# Swapping side chains on an antibody against an archaeal TRASH domain protein

An aspartate near the end of a helix, offering both an acidic side chain and backbone hydrogen-bonding groups, marked this site on an archaeal TRASH domain-containing protein. The binder was an antibody Fv.

Target sequence: MRSITISWLGWREVDSLRVPEKGCALCEATWGDYWEDVEGQRMFFCCDICAVEFKNMIREIKDQTGWNIIDEIKMTGDYRGRDCIALRNSEKYHFFIRFGSRGQIEAFMAKIG

Starting binder: VH: QVQLVQSGAEVKKPGASVKVSCKASGYTFTTIYIHWVRQAPGQGLEWMGYINLNNGRTKYNEKFKGKATMTSDTSASTAYMELSSLRSDDTAVYYCARGLTLFSPMDYWGQGTTVTVSS VL: DIVMTQSPSTLSASVGDRVTITCKASQSIHSKLAWYQQKPGKAPKLLISDADTLQSGVPSRFSGSGSGTEFTLTISSLQPDDFATYFCQQSFSGPSTFGQGTKLEIK

Here is the predicted structure of the unmutated complex.
């Protein structure tokens, strides 16, 4: 089980000339060259589809919670699905998400607790 | 599987209001957006807005602000759309349709509710 | 708002023909394009999501392609059951918008 934490707390400049060791923010692929600003942070994606679907996940979290800002997203799992926690101040939003082979969102479920 | 059942056809006079219901079933812990789509006789499909059945949040197509009011009863898994100050050009079939997420296509549709406005 | 423009508005074809319907977006929607079939008196039915992903239960003679601003729906061998109006829809940004529709008439 891999755990990934994406944090917008303590934002820092990112070296866009190098593929991050962790790879694409959505699928973890270490190939490609697609960079995009997401919530004010420069993030690496293997392709435009992964960037689009990652931003759609962000917008979905905001619509479900009413939050204007997300501080962190913690993701645990793999291609079969991810259990996730989005954080804003003292609030948590638990959800399950699965991305398809092209990065499209195939499943999204709010979790109770 | 998700199923959407709409309230029956309505005949109204100009100036009246109508409230159409859309009951969703067959989902558990899944996000669900109910979109309202209008189709005037012989015309195409026109997106009116959505309501998030999980939390009641709405977004309207600017064209329909002031005409349409979307509400929900989350405990009953039912979305409503009320049309006010009806005119003859509000005659149309009104569909509800489900999206899994805000940016998903509409994969389940209600059967449609025909609203006829005549004097 | 993203404007979706379909062509042609009406298409007449015979059973067995290969037909193509085009949808253009006024700005890039990447692959966030869906195709719907609507028969008279019925609700629309989702055929294709994300430009090229065929929905369960939809015959394999239907296919979609494209990305960015130009998209096509293809029926490889037209059947009598394919008489309908077809709509494209973007779900990428802003208010979701539909194309104006393409009426497919069987000769």
């Amino acid at each position: 089980m891999r755990s990934i934490t994406i944090s917008w707390l303590g934002w820092r400049e990112v070296d866009s000339l190098r593929v991050p060791e962790k790879g694409c923010a959505l699928c973890e692929a270490t190939w490609g060259d697609y960079w995009e600003d997401v919530e004010g942070q420069r993030m690496f994606f293997c392709c435009d589809i992964c960037a689009v679907e990652f931003k759609n996940m962000i917008r979905e979290i905001k619509d479900q919670t009413g939050w204007n800002i997300i501080d962190e997203i913690k993701m645990t799992g793999d291609y079969r699905g991810r259990d996730c926690i989005a954080l804003r101040n003292s609030e948590k939003y638990h959800f399950f998400i699965r991305f398809g082979s092209r990065g499209q969102i195939e499943a999204f479920m709010a979790k109770i607790g | 599987q998700v199923q959407l059942v709409q309230s029956g056809a309505e005949v109204k006079k100009p100036g009246a209001s109508v409230k159409v219901s859309c009951k969703a079933s067959g989902y558990t812990f899944t996000t669900i957006y109910i979109h309202w789509v209008r189709q005037a006789p012989g015309q195409g499909l026109e997106w009116m807005g959505y309501i998030n059945l999980n939390n009641g949040r709405t977004k309207y197509n600017e064209k329909f602000k002031g005409k349409a009011t979307m509400t929900s009863d989350t405990s009953a898994s039912t979305a409503y759309m009320e049309l006010s100050s009806l005119r003859s050009d509000d005659t149309a079939v009104y569909y509800c349709a489900r999206g899994l997420t805000l940016f998903s296509p509409m994969d389940y549709w209600g059967q449609g509710t025909t609203v006829t406005v005549s004097s | 708002d993203i404007v979706m423009t379909q062509s042609p508005s009406t298409l007449s074809a015979s059973v067995g023909d290969r037909v193509t319907i085009t949808c253009k977006a006024s700005q890039s929607i990447h692959s966030k394009l869906a195709w719907y079939q609507q028969k008279p008196g019925k609700a629309p039915k989702l055929l294709i999501s994300d430009a090229d992903t065929l929905q369960s239960g939809v015959p394999s003679r239907f296919s979609g392609s494209g990305s960015g601003t130009e998209f096509t729906l293809t029926i490889s061998s037209l059947q009598p059951d394919d008489f309908a109006t077809y709509f494209c829809q973007q779900s990428f940004s802003g208010p979701s918008t539909f194309g104006q529709g393409t009426k497919l008439e069987i000769k």

All structures and binding outcomes here were computed, not measured. Numbering runs sequentially along each chain. Binder residues carry a VH or VL prefix, and unprefixed residues belong to the target.

In the starting model, VH Tyr33 and CDR-H2 surrounded that aspartate, Asp63. CDR-H3 lay against Asn56, Arg59, Glu60 and Phe108, while VL covered Asp48, Val52, Glu53 and Arg102. Each variant was built on, and compared with, the best design so far, called the incumbent.

## VH T31F/VH R57S/VL K32H

Binding-wise, this variant was predicted to be impaired. The antibody adopted a different pose: VH residue 31 moved from Phe108 to Asp48, and VH residue 57 from the Asp63 backbone to Asp33. VL His32 met Cys27 and Tyr79, whereas the lysine had formed a salt bridge with Glu53. No single swap could be blamed, and the starting design remained the incumbent.

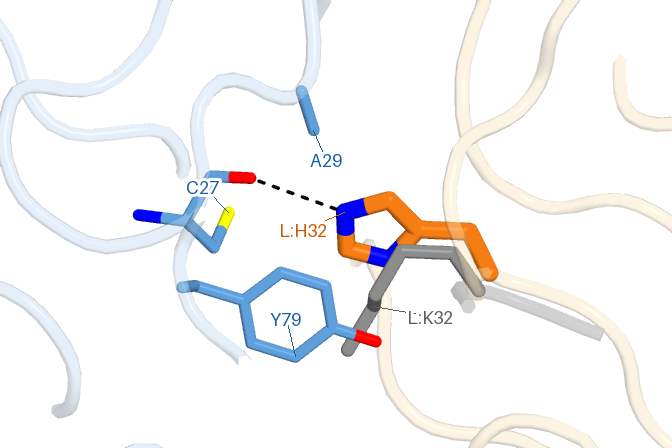
VL K32H near Cys27, Ala29 and Tyr79, with the old binder laid onto the new pose, the old side chain gray, the new one orange and target residues blue. Dashes in these pictures mark polar contacts in a single prediction; the text follows the consensus of the predictions, so the two can differ.

## VH T30F/T101L

VH T30F/T101L was likely a wash for predicted binding. In CDR-H1, VH Thr30 had only grazed Phe108 and Met109, and phenylalanine found no lasting partner. In CDR-H3, VH Leu101 kept threonine's contacts with Glu60 and Phe108 and added Ile105, suggesting room for a larger nonpolar group. Neither swap was kept.

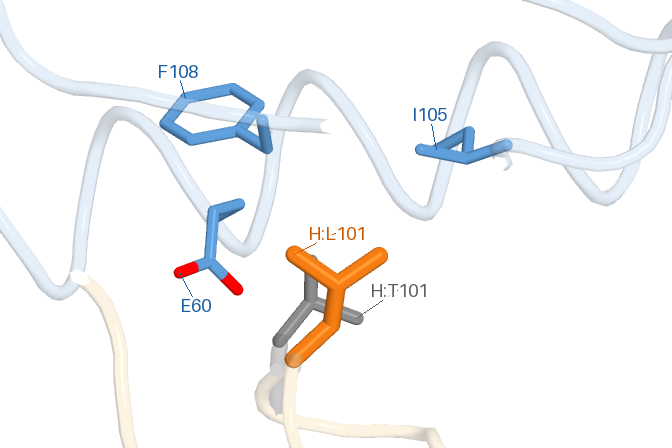
VH T101L beside Glu60, Ile105 and Phe108.

## VH Y50S/F103R

Once VH Y50S/F103R was introduced, the modelled interaction strengthened. VH Ser50 gave up tyrosine's hydrogen bond to Asp63, and VH Asn52 lost its own. VH Arg103 rested against Asn56 and Arg59 as phenylalanine had, despite the like charge of Arg59.

Those local changes did not explain the gain, though new packing of VH Thr30 against Met109 and VH Leu100 against Glu106 may have contributed. Both swaps entered the incumbent.

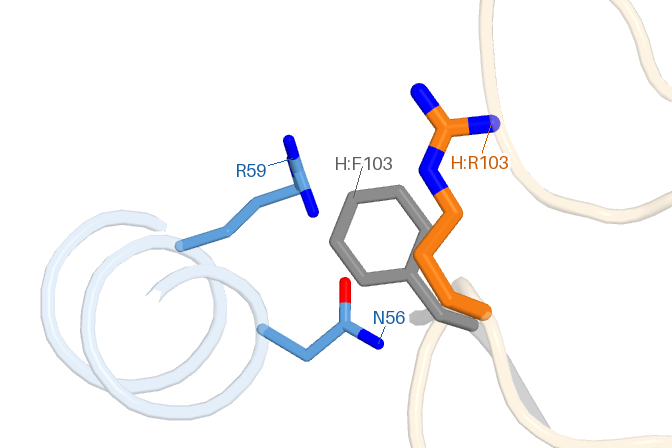
VH F103R beside Asn56 and Arg59.

## VH N52S

The verdict on VH N52S was that it was expected to bind about as well as the incumbent. In CDR-H2, asparagine had brushed Asp63 and Gln64, and serine brushed only Gln64. VH Arg103 gained a salt bridge to Asp63 while VH Arg57 lost its bond to that residue's backbone, possibly an even trade. The swap was dropped.

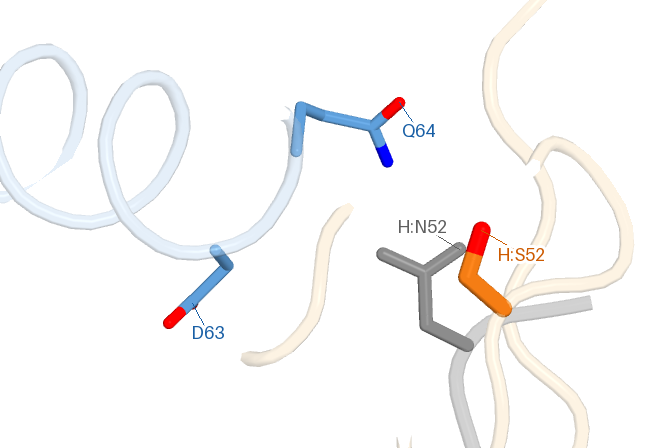
VH N52S near Asp63 and Gln64.

## VH T101K

In predicted binding, the VH T101K variant was severely impaired. Threonine had nestled against Glu60 and Ile105, but with lysine the antibody could not be placed reliably. A nearby glutamate might seem inviting, yet this partly nonpolar niche probably could not accommodate a long, charged side chain. The incumbent stood.

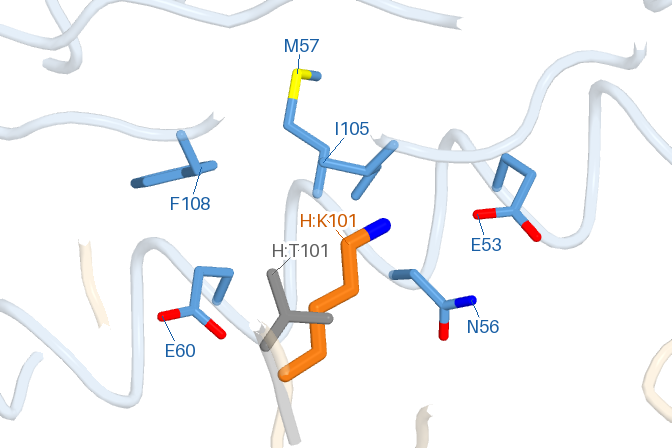
VH T101K laid onto the earlier pose, among target residues including Glu60, Ile105 and Phe108.

## VH N52H/R57K

VH N52H/R57K was computed to be a likely setback. VH His52 gained packing and a hydrogen bond with Gln64, but VH Lys57 only skimmed the helix end where arginine had bonded to the Asp63 backbone. Lysine may have been a poor substitute for arginine's broad guanidinium group, although the pair was not separated. Both were discarded.

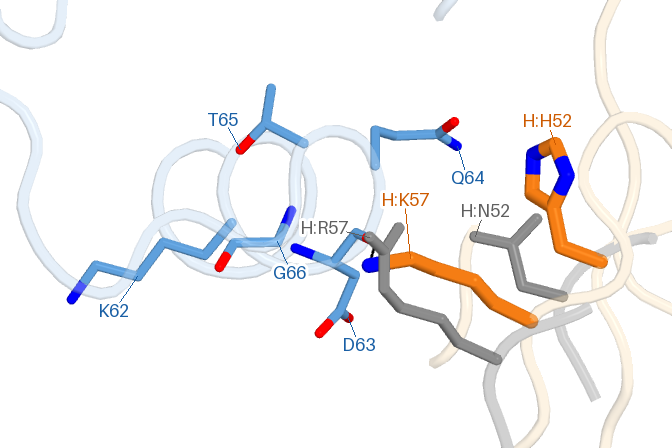
VH N52H/R57K beside the target stretch from Lys62 to Gly66.

## VH T101S/R103Y

With VH T101S/R103Y in place, the predicted interaction weakened sharply. No dependable pose emerged to show what became of the CDR-H3 contacts with Asn56, Arg59, Glu60 and Ile105. Serine removed a methyl group and tyrosine removed a charge, and this rejected variant alone could not say which mattered.

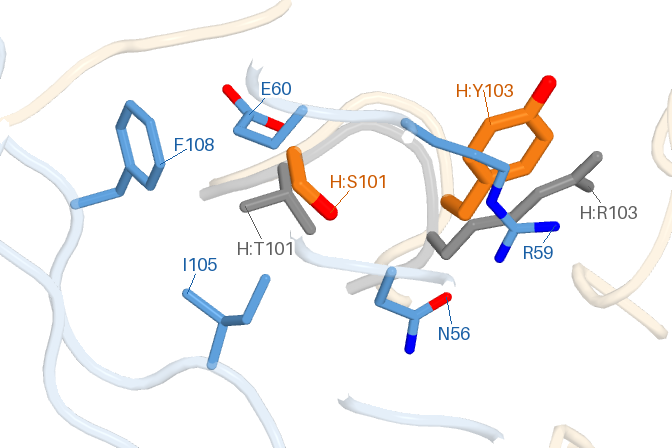
VH T101S/R103Y with Asn56, Arg59, Glu60, Ile105 and Phe108.

## VH N52H/L100D

For VH N52H/L100D, the prediction came down to this: much worse binding. VH Leu100 had lain along Ile105, Glu106 and Ala107, and the variant had no trustworthy placement. Aspartate plausibly sacrificed nonpolar packing while bringing negative charge near Glu106, though the histidine could also have contributed. Neither swap survived.

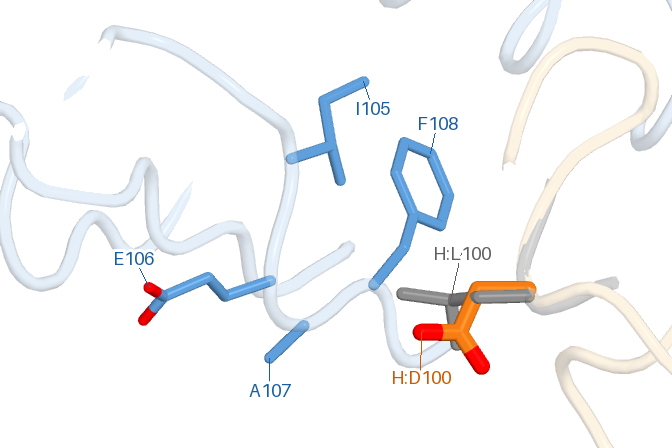
VH L100D laid onto the earlier pose, beside Ile105, Glu106, Ala107 and Phe108.

## VH R57I

Binding-wise, VH R57I was modelled as greatly impaired, and it was rejected. Isoleucine's side chain could not donate arginine's hydrogen bond to the Asp63 backbone and made only glancing contact from Asp63 to Gly66. That bond had also vanished with VH N52S at no apparent cost, so arginine's charge or reach probably mattered too.

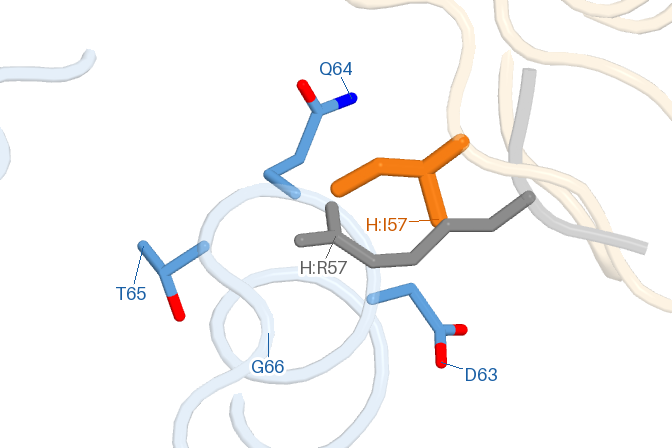
VH R57I near Asp63, Gln64, Thr65 and Gly66.

## VH T101S/VL K32F

This pair was likely a major setback for predicted binding, and it left the pose uncertain. In CDR-L1, VL Lys32 had touched Val52 and paired with Glu53, a salt bridge that phenylalanine could not make. The accompanying serine in CDR-H3 obscured what that loss cost. The incumbent was retained.

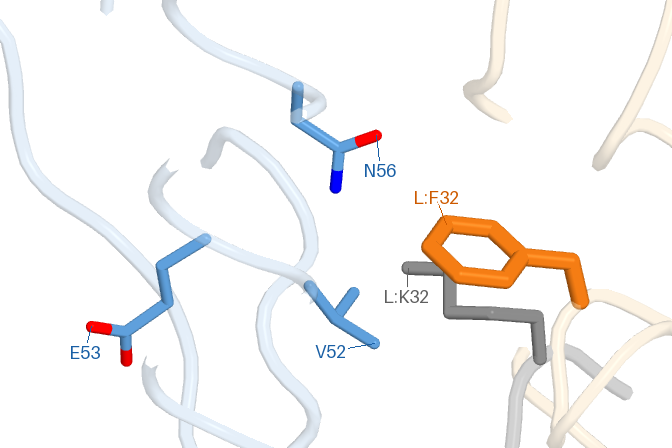
VL K32F beside Val52, Glu53 and Asn56.

## VH N52L/R103D

Once VH N52L/R103D was introduced, the computed interaction weakened greatly. Locally it looked attractive: VH Leu52 packed against Gln64, and VH Asp103 turned the like-charge encounter with Arg59 into a salt bridge. However, VH Thr31 lost its packing and backbone hydrogen bond with Phe108, and VH Arg57 released Asp63. Those losses may have outweighed the gains, and the pair was dropped.

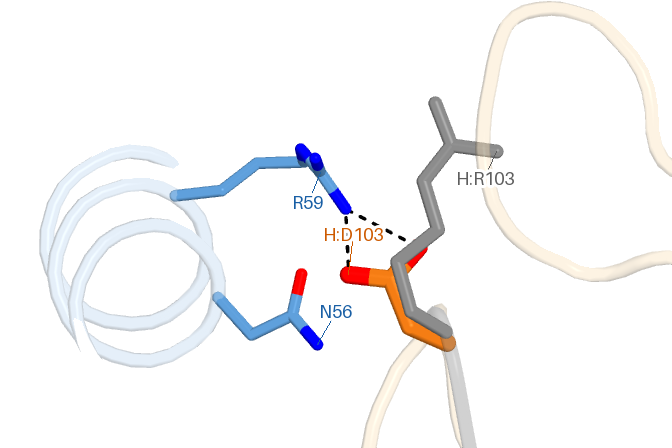
VH R103D beside Asn56 and Arg59.

## VH T101S

The story with VH T101S alone was simple: it was predicted to bind far worse. Threonine's contacts with Glu60 and Ile105 gave way to an unresolved pose. Because serine kept the hydroxyl, the missing methyl probably supplied packing or shaped the loop. This swap, again rejected, could by itself have accounted for both earlier failures that included it.

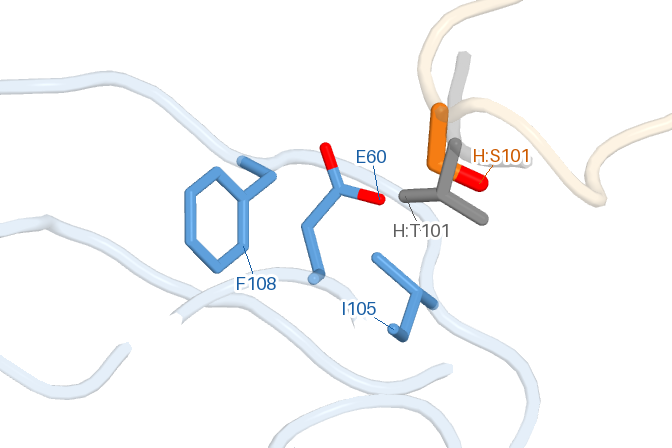
VH T101S beside Glu60, Ile105 and Phe108.

## VH Y33R

In predicted binding, the VH Y33R variant was improved. This CDR-H1 tyrosine had hydrogen-bonded to Glu60 and Asp63, whereas arginine formed a salt bridge with Asp63, plausibly suiting the acidic helix face. VH Asn52 regained its bond to Asp63 and VH Thr101 its contact with Phe108, although VH Thr30 left Met109 and VH Arg103 stopped packing against Arg59. The variant became the incumbent.

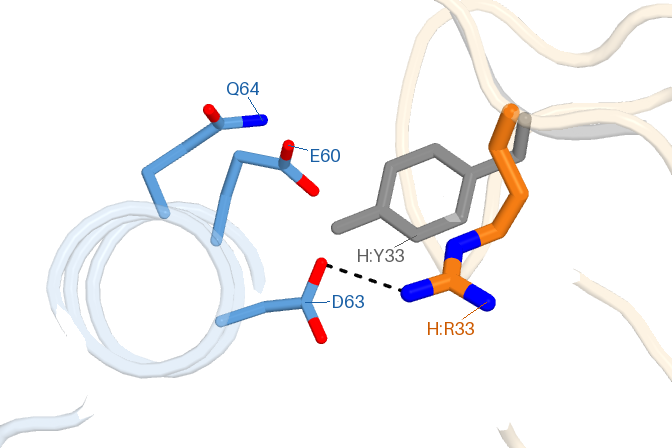
VH Y33R near Glu60, Asp63 and Gln64.

## VH R57P/L102G

VH R57P/L102G was likely a large setback, according to the model. VH Pro57 touched Gln64 instead of bonding to the Asp63 backbone. VH Gly102 kept its backbone bond to Glu60 but lost leucine's packing against Arg59 and Asp63.

Although VH Lys59 gained a salt bridge to Asp63, VH Arg33, VH Asn52 and VH Asn55 all lost their bonds to that residue. Altered loop flexibility may have spread the damage. Neither swap was kept.

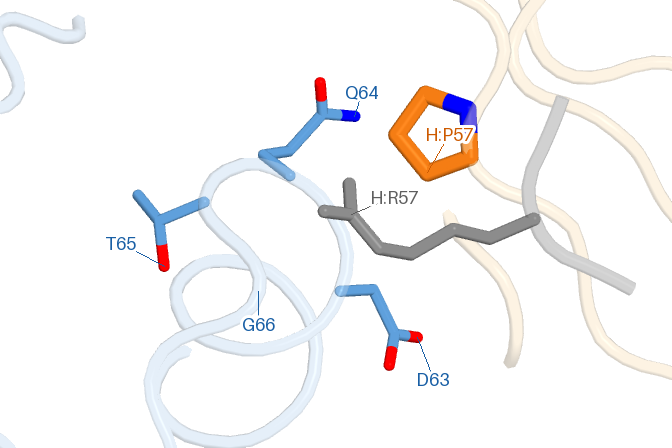
VH R57P near Asp63, Gln64, Thr65 and Gly66.

## VH R33H/VL D52P/VL F92Y

With these swaps introduced, the predicted interaction strengthened. VH His33 exchanged the Asp63 salt bridge for packing and a hydrogen bond with Glu60, while VH Thr31 reached Glu60 and VH Asn54 engaged Gln64. In CDR-L2, VL Pro52 stayed against Arg102 without aspartate's salt bridge. In CDR-L3, VL Tyr92 covered Val52 as phenylalanine had.

A closer fit along the helix may have repaid the lost charge pairs, but no swap could be credited individually. All were carried forward.

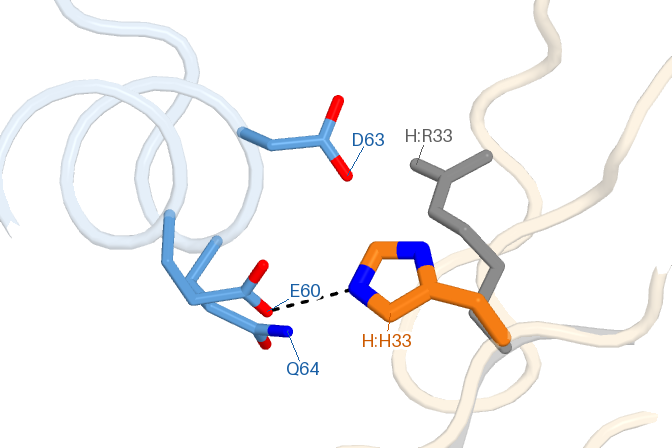
VH R33H near Glu60, Asp63 and Gln64.

## VH L102F/VL Y92H

The upshot for this variant was much poorer expected binding. VH Phe102 kept the backbone bond to Glu60 but shifted its packing from Arg59 and Asp63 to Asp63 and Gln64. VL His92 still touched Val52. Despite new hydrogen bonds elsewhere, VH Thr31 lost its backbone pairing with Phe108 and its packing against Glu60 and Gln64, suggesting that CDR-H1 had been displaced. The incumbent stayed.

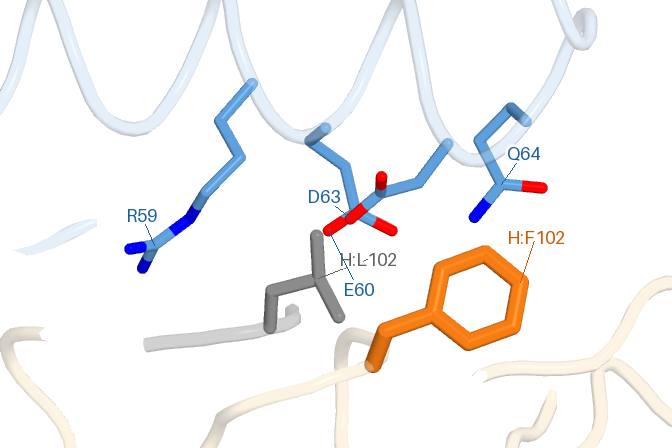
VH L102F among Arg59, Glu60, Asp63 and Gln64.

## VH N52K/L102I

Binding-wise, VH N52K/L102I was predicted to be badly impaired. VH Asn52 had bonded to Asp63, which VH Leu102 also touched. A longer lysine or a beta-branched isoleucine might have crowded this spot, but without a credible pose the cause remained unknown. The pair was rejected.

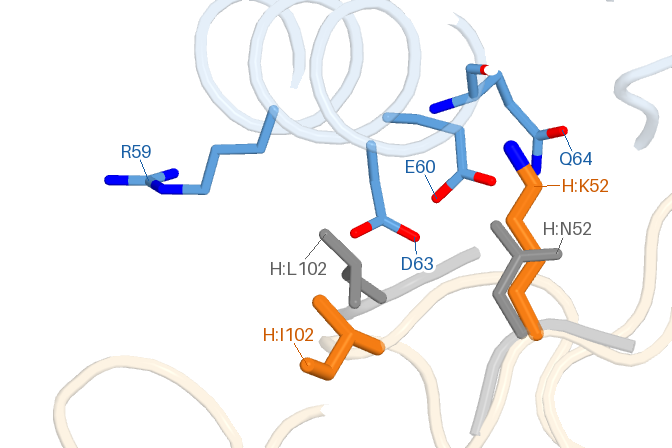
VH N52K/L102I laid onto the earlier pose, with Arg59, Glu60, Asp63 and Gln64.

## VH T101S/VL S31I

This pair was computed to be a likely severe setback, and it was discarded. VL Ile31 touched Ile49 just as serine had. VH Ser101 held Glu60 but lost Ile105 and Phe108, while VH Leu100 slipped off Ala107 and VH Thr31 off Glu60. This supported the inference that threonine's methyl helped seat CDR-H3.

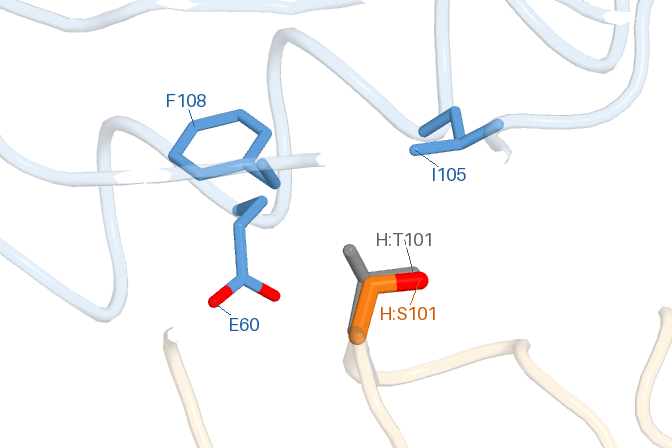
VH T101S with Glu60, Ile105 and Phe108.

## The resulting design and what the target favored

The best design carried VH Y33H/Y50S/F103R and VL D52P/F92Y. It was predicted to bind far better than the starting antibody, with a confidently modelled interface.

Final binder: VH: QVQLVQSGAEVKKPGASVKVSCKASGYTFTTIHIHWVRQAPGQGLEWMGSINLNNGRTKYNEKFKGKATMTSDTSASTAYMELSSLRSDDTAVYYCARGLTLRSPMDYWGQGTTVTVSS VL: DIVMTQSPSTLSASVGDRVTITCKASQSIHSKLAWYQQKPGKAPKLLISDAPTLQSGVPSRFSGSGSGTEFTLTISSLQPDDFATYFCQQSYSGPSTFGQGTKLEIK

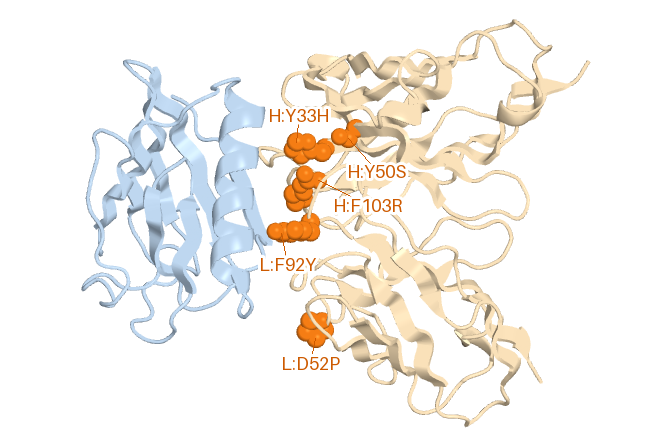
The whole final complex, with the target pale blue, the binder pale orange and side chains that differ from the start as orange spheres.

The predictions favored nonpolar CDR-H3 contact with the target from Ile105 to Phe108. The clearest requirement was at VH 101, where threonine worked, leucine was tolerated in a paired swap, and serine or lysine alone was very costly. The flanking VH Leu100 and VH Leu102 also seemed worth preserving, although they were changed only in combinations.

Around Glu60, Asp63 and Gln64, the models favored hydrogen-bond donors: histidine or arginine at VH 33, a small polar residue at VH 52, and especially arginine at VH 57, where every variant with a replacement fared worse. VH Thr31 tied CDR-H1 to the Phe108 strand. On the VL side, the favored design kept VL His30 on Asp48, VL Lys32 on Glu53 and an aromatic ring at VL 92 over Val52.

The predictions did not reliably reward added salt bridges, as the variant with VH Asp103 showed. They favored keeping the helix and strand engaged together, and avoiding swaps that gained a local contact while loosening the hold on Phe108 or Asp63.